Target, a chemotaxis signal transduction protein from Gemmatimonadota (possibly a single domain): MSVLAVHAGGAEFGIPADRVREVLRPPPLTRVPAPPPGILGVAQVRGTVLAVMDLGARLGMAPVASDGRLVVVWGRGREAVGLLVDRVVGLAEAEDGESAPPAEAEAALPAGWLAGVSAPAPGRRVALLHLERVLGEEAT

Starting design, a 64-residue minibinder: LNRRYNLSGRPTIAEVRQYVEGLNVLVEIGPDVTDRTIEEVARKYDVDEDVLEDLLDYVRALAQ

The site on the target combined a proline-rich loop, Pro28 to Pro36, with a largely nonpolar strand surface around Val49. In the starting design, binder helix 1 ran from target Pro36 and Ile39 across that surface, near the acidic target residues Glu79 and Glu137. The binder's N-terminal loop lay against target Ala34 to Pro36, and helix 3 reached target Pro28 to Thr30 and Gln44.

All structures and effects on binding described here were computed, and none was measured. Each variant was built from, and compared with, the best design so far, called the parent.

## Variant 1: positions 10 and 13

Swapping binder Arg10 to Ile and Ile13 to Glu gave a variant that ranked lower. Arg10 had lain along target Ala34 to Pro36, hydrogen-bonding to the Pro35 backbone, and Ile13 had touched target Pro36, Ile39 and Arg58. The new complex could not be modelled reliably. Losing the hydrogen bond or placing a charge on mostly nonpolar surface could each have contributed.

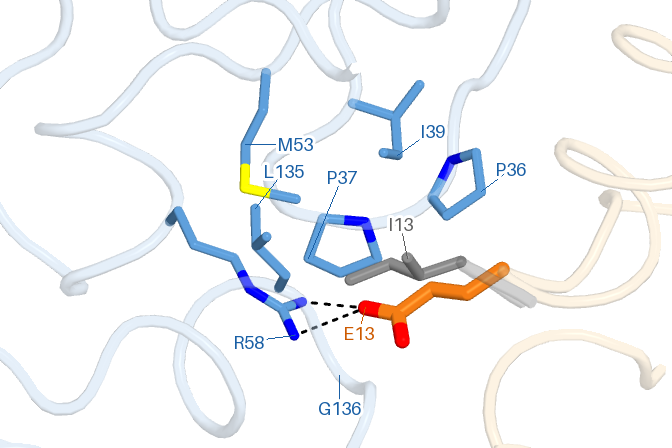
Binder Ile13 to Glu near target Pro36, Ile39 and Arg58, with the old side chain gray, the new one orange and target residues blue. These views use one predicted model apiece and draw its polar contacts as dashes; the discussion ignores those that don't recur across predictions.

## Variant 2: positions 13 and 24

Computed binding went down with Ile13 to Glu and Asn24 to Met. Binder Asn24 had rested against target Val49 and hydrogen-bonded to its backbone, a role methionine is poorly suited to. The variant's placement was uncertain. Glu13 had now appeared in two lower-ranked designs, though never alone.

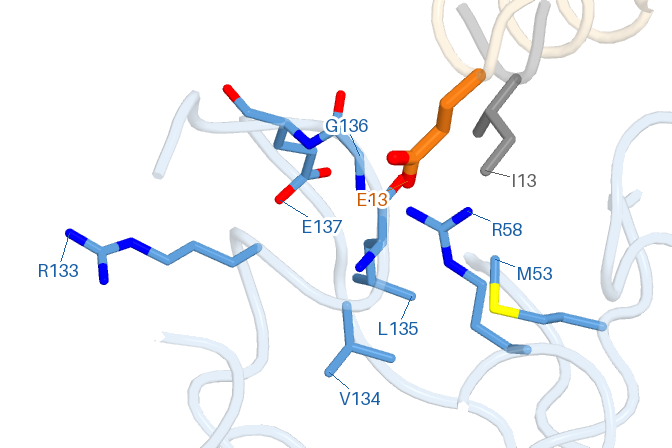
Binder Ile13 to Glu, overlaid on the parent's pose, near target Met53, Arg58 and Leu135.

## Variant 3: position 11

Pro11 to Leu, in the binder's N-terminal loop, was predicted to boost binding greatly. Proline had touched target Pro36, whereas leucine reached target Val32 and formed a backbone-to-backbone hydrogen bond with target Ala34. Proline lacks a backbone NH and restricts the chain, so replacing it plausibly let the two loops pair while adding a nonpolar side chain.

Binder Leu7 and Val51 also gained contact with target Pro33, and binder Leu55 with target Val32. In exchange, binder Arg10 left target Ala34, and binder Ile13 left target Ile39 and Arg58. This variant became the parent.

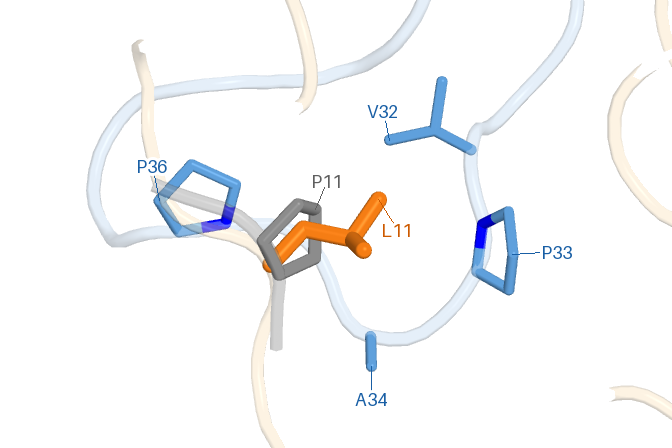
Binder Pro11 to Leu beside target Val32, Pro33, Ala34 and Pro36.

## Variant 4: positions 5 and 21

Tyr5 to Leu with Glu21 to Trp came out far behind in the prediction. In the parent, binder Tyr5 lay against target Pro33, a common pairing of aromatic ring and proline, and binder Glu21 sat near target Glu79. With no dependable model of the variant, losing that ring could not be distinguished from adding a bulky tryptophan.

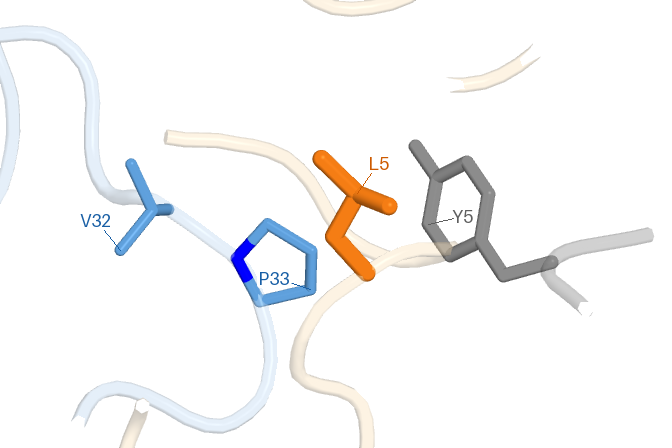
Binder Tyr5 to Leu, overlaid on the parent's pose, beside target Val32 and Pro33.

## Variant 5: position 8

Ser8 to Pro ranked about level with the parent and was not kept. Neither residue made lasting contact with the target, which probably explains why this binder loop position tolerated proline.

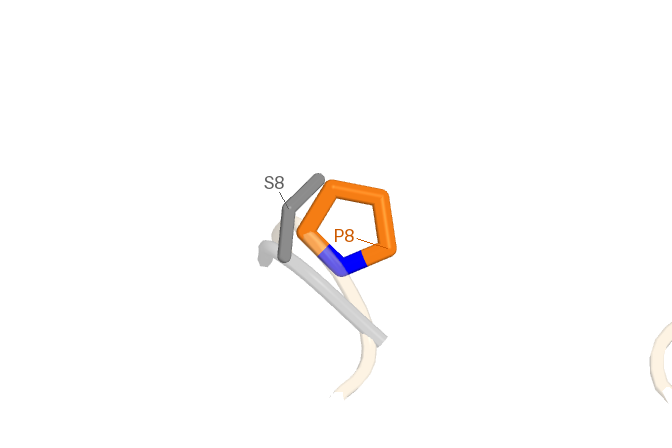
Binder Ser8 to Pro, with no target residue near enough to draw.

## Variant 6: position 11

Computed binding went down sharply with Leu11 to Glu. Glutamate held neither the contact with target Val32 nor the backbone bond to target Ala34. Binder Tyr5 and Leu7 also came off target Pro33, and binder Ile13 off target Pro36. Glutamate has a backbone NH too, so removing proline was evidently not enough: the side chain apparently had to suit the nonpolar surroundings.

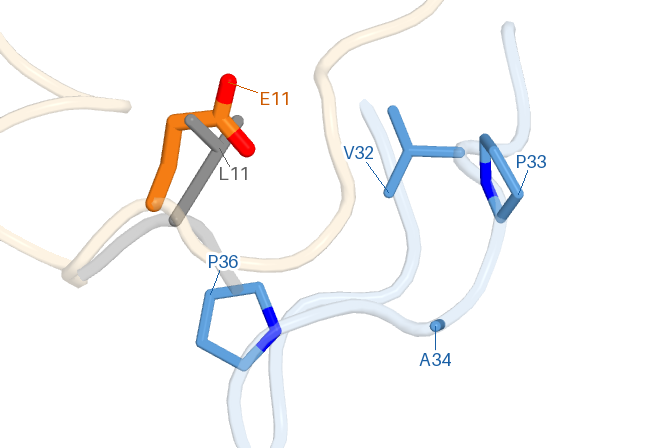
Binder Leu11 to Glu near target Val32, Pro33 and Ala34.

## Variant 7: position 12

Thr12 to Lys left computed binding essentially unchanged, and the parent stayed. Both side chains only grazed target Pro36, suggesting that this binder loop position contributed little directly.

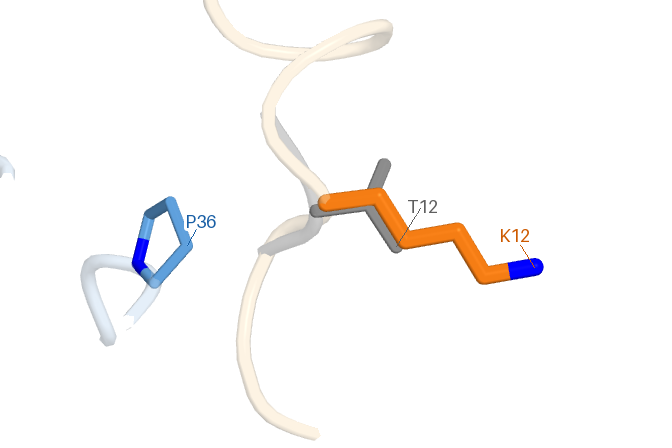
Binder Thr12 to Lys next to target Pro36.

## Variant 8: positions 23 and 58

Together, Leu23 to Phe and Tyr58 to Phe ranked far lower. Binder Leu23, on helix 1, had met target Val49, and binder Tyr58, on helix 3, had met target Thr30. No trustworthy arrangement emerged for the variant. A rigid ring at 23 may have crowded the strand surface, but the missing hydroxyl at 58 could not be ruled out.

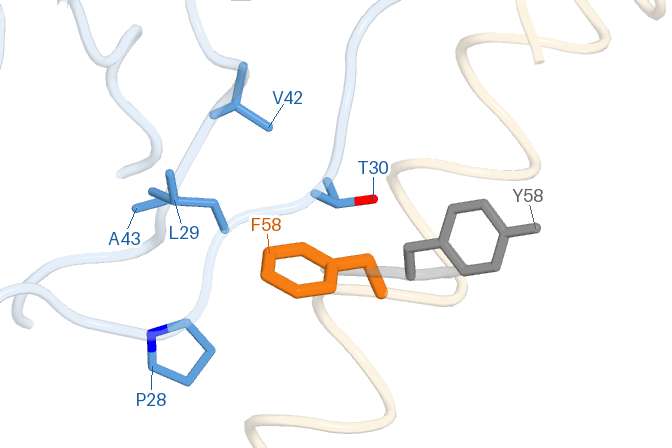
Binder Tyr58 to Phe near target Pro28, Leu29 and Thr30.

## Variant 9: positions 13 and 51

Ile13 to Leu with Val51 to Ile came out about even in the prediction and was not carried forward. Binder Leu13 kept target Pro36 and added Ile39, while binder Ile51 stayed on target Pro33. Binder Leu11 lost its contact with target Val32. Either the changes offset each other, or that contact alone was not essential to the benefit of Leu11.

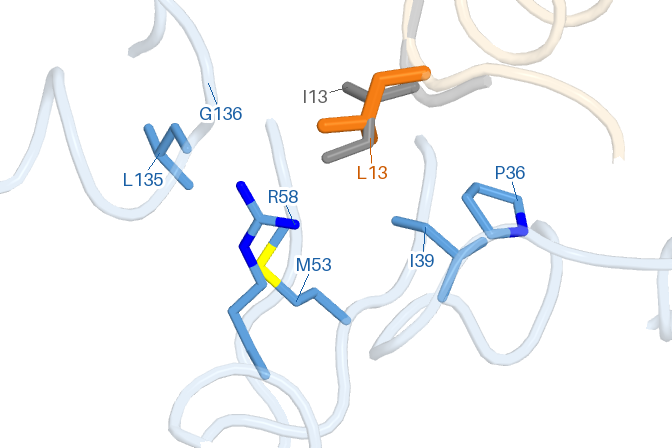
Binder Ile13 to Leu among target Pro36, Ile39 and Met53.

## Variant 10: position 62

Leu62 to Met made no appreciable difference to predicted binding and was not adopted. At this spot near the end of binder helix 3, both residues leaned on target Pro28, as might be expected of nonpolar side chains of similar size.

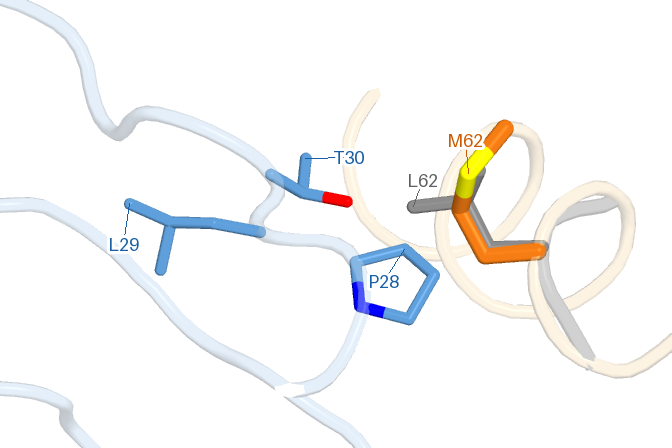
Binder Leu62 to Met beside target Pro28, Leu29 and Thr30.

## Variant 11: positions 23 and 27

Leu23 to Met and Val27 to Arg were predicted to diminish binding severely. Binder Leu23 had sat on target Val49, with binder Val27 just brushing target Gln44, Gly47 and Val49. The variant could not be placed with confidence. A long, charged arginine might fit poorly there, although both variants that replaced Leu23 fell far behind, so either swap was suspect.

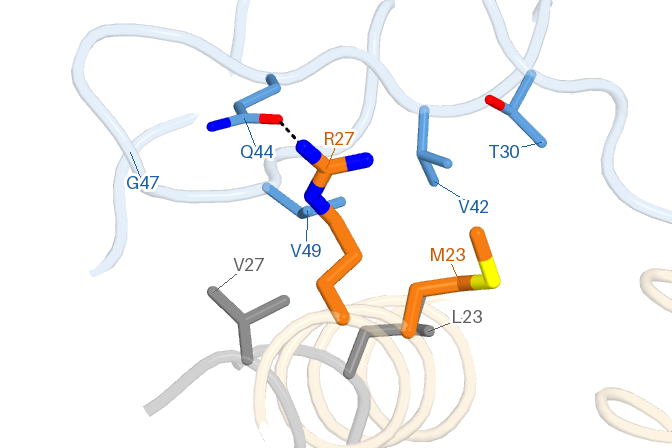
Binder Val27 to Arg and Leu23 to Met near target Val42, Gln44, Gly47 and Val49.

## Variant 12: positions 12 and 24

The variant carrying Thr12 to Met and Asn24 to His ranked much lower. Binder Met12 remained at the fringe of target Pro36. Binder His24 touched target Thr48, giving up asparagine's packing and backbone hydrogen bond with target Val49. Since position 12 had tolerated lysine, the loss of Asn24 seemed the likelier cause.

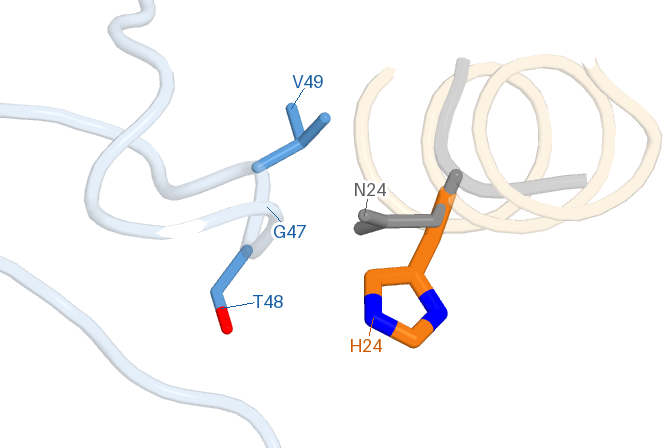
Binder Asn24 to His beside target Gly47, Thr48 and Val49.

## Variant 13: position 21

With Glu21 to Lys alone, computed binding went down steeply. Binder Glu21 had been close to the like-charged target Glu79, so reversing its charge might have been expected to help. Instead, the prediction no longer settled on a reliable complex. The parent's contacts did not explain this result.

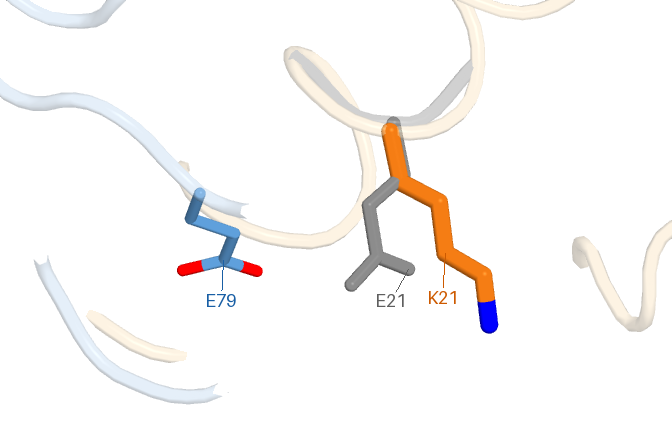
Binder Glu21 to Lys near target Glu79.

## Variant 14: positions 11 and 17

Leu11 to His plus Arg17 to Lys came out far behind in the prediction. Binder His11 kept the backbone bond to target Ala34 but shifted from target Val32 to Pro33, touching it and hydrogen-bonding to its backbone. Binder Leu7 and Leu55 lost target Pro33 and Val32, respectively.

Binder Arg17 had hydrogen-bonded to the backbone of target Leu135 while close to target Arg76; lysine instead formed salt bridges with target Glu79 and Glu137. The new polar contacts apparently did not repay the lost packing and hydrogen bond, though neither swap was isolated.

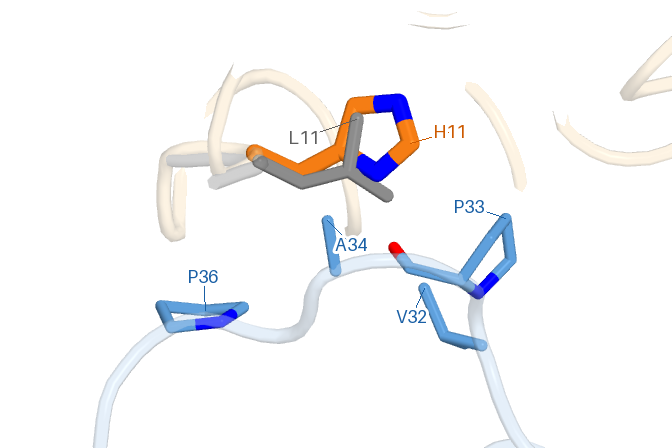
Binder Leu11 to His beside target Val32, Pro33 and Ala34.

## Variant 15: positions 21 and 55

Glu21 to Gln with Leu55 to Asp was predicted to diminish binding greatly. Binder Leu55 had covered target Val32, where a short, charged aspartate would be costly to bury. However, the variant's geometry was unreliable, and it also removed Glu21 from beside target Glu79, as other much lower-ranked variants had.

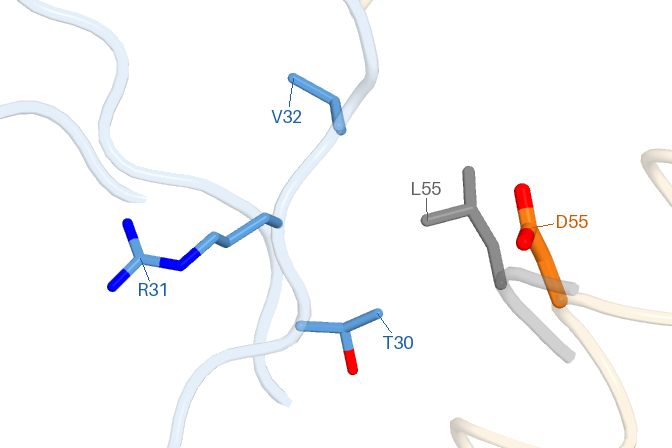
Binder Leu55 to Asp near target Thr30, Arg31 and Val32.

## Variant 16: positions 59 and 63

Val59 to Arg and Ala63 to Leu, both on binder helix 3, ranked lower as a pair. Arg59 kept valine's contact with target Gln44 and added a hydrogen bond, while Leu63 pressed on the same residue, which alanine had only skimmed. Binder Leu23 also gained target Val42. These added contacts did not account for the decline.

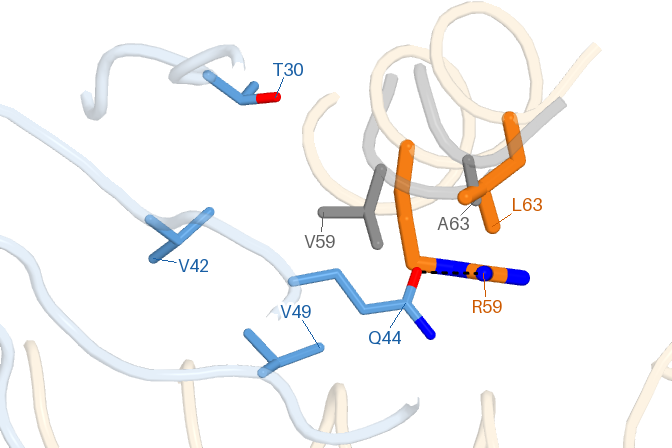
Binder Val59 to Arg and Ala63 to Leu near target Thr30, Val42 and Gln44.

## Variant 17: positions 5 and 10

Computed binding went far down with Tyr5 to Arg and Arg10 to Trp. Binder Arg5 did not hold target Pro33 as tyrosine had, and binder Leu7 lost it as well. Binder Trp10 lay on target Ala34 and Pro35, where arginine had covered Pro35 and Pro36. Uncovering Pro33 was a plausible cause, consistent with variant 4, but Tyr5 was never swapped alone.

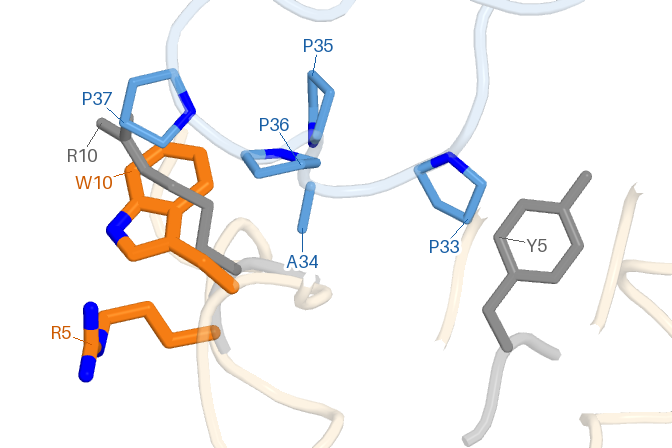
Binder Arg10 to Trp and Tyr5 to Arg along target Pro33 to Pro37.

## Variant 18: positions 11 and 24

Leu11 to Lys combined with Asn24 to Val ranked far lower. No convincing complex was obtained, so any explanation rested on the parent. Lysine brought charge to the position facing target Val32, and valine's side chain could not hydrogen-bond to the backbone of target Val49. Two separate anchors may have weakened at once.

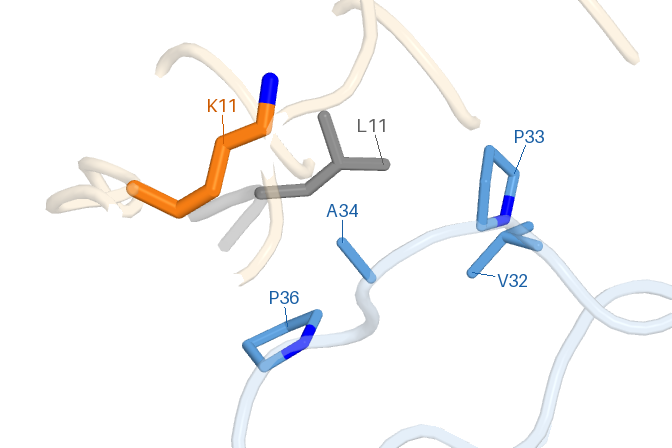
Binder Leu11 to Lys, overlaid on the parent's pose, near target Val32, Pro33 and Ala34.

## Variant 19: positions 10 and 58

Arg10 to Pro with Tyr58 to Glu came out ahead in the prediction. Binder Arg10 had rested on target Pro35 and Pro36, whereas Pro10 only brushed Ala34 and Pro35. Binder Glu58 kept tyrosine's contact with target Thr30, and binder Val59 now reached Thr30 too. Proline may have stiffened the loop beside Leu11, or the smaller residue at 58 may have let helix 3 settle closer. Neither swap could be credited separately, and both were kept.

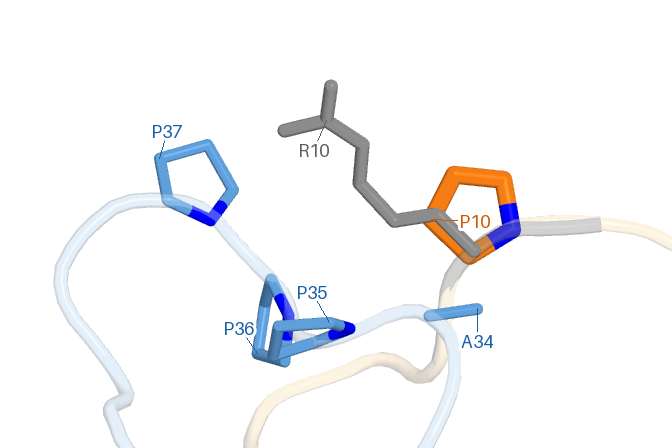
Binder Arg10 to Pro beside target Ala34 to Pro37.

## The resulting design

The best design was variant 19, which carried Arg10 to Pro, Pro11 to Leu and Tyr58 to Glu. It ranked far higher than the start, and its interface was predicted with confidence.

Final sequence: LNRRYNLSGPLTIAEVRQYVEGLNVLVEIGPDVTDRTIEEVARKYDVDEDVLEDLLDEVRALAQ

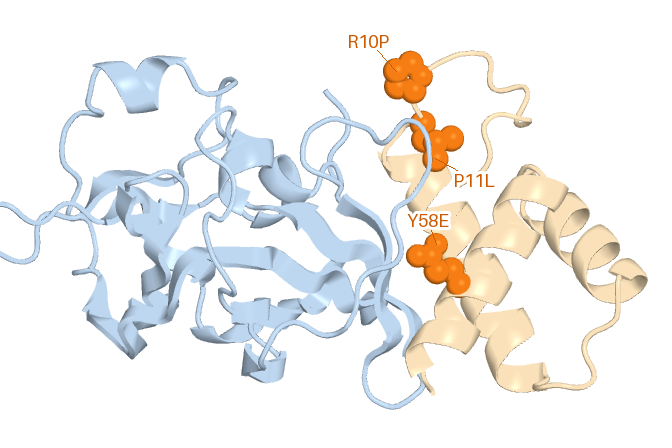
The whole final complex, with the target pale blue, the binder pale orange and side chains that differ from the start as orange spheres.

## What the predictions favored

The clearest preference was for leucine at binder position 11, offering a backbone hydrogen bond to target Ala34 and a nonpolar side chain toward target Val32. Around it, binder Tyr5, Leu7 and Val51 covered target Pro33, and binder Leu55 met target Val32.

On helix 1, the favored designs placed aliphatic residues at 13 and 16 against target Pro36, and at 20 and 23 against the surface around target Val49. Binder Asn24 and Arg17 supplied hydrogen bonds to the target backbone at Val49 and Leu135. On helix 3, Glu58 and Val59 met target Thr30, with Glu58 favored as a pair with Pro10, and either leucine or methionine at 62 suited target Pro28. Binder positions 8 and 12 tolerated the single swaps tried.

The predictions argued directly against glutamate or proline at 11 and lysine at 21. Paired swaps gave weaker grounds to avoid acidic residues at 13 and 55, larger ones at 27, 59 and 63, and replacement of Tyr5, Leu23 or Asn24. Overall, they favored nonpolar cover of the target loop and hydrogen bonds to its backbone over added salt bridges or bulk.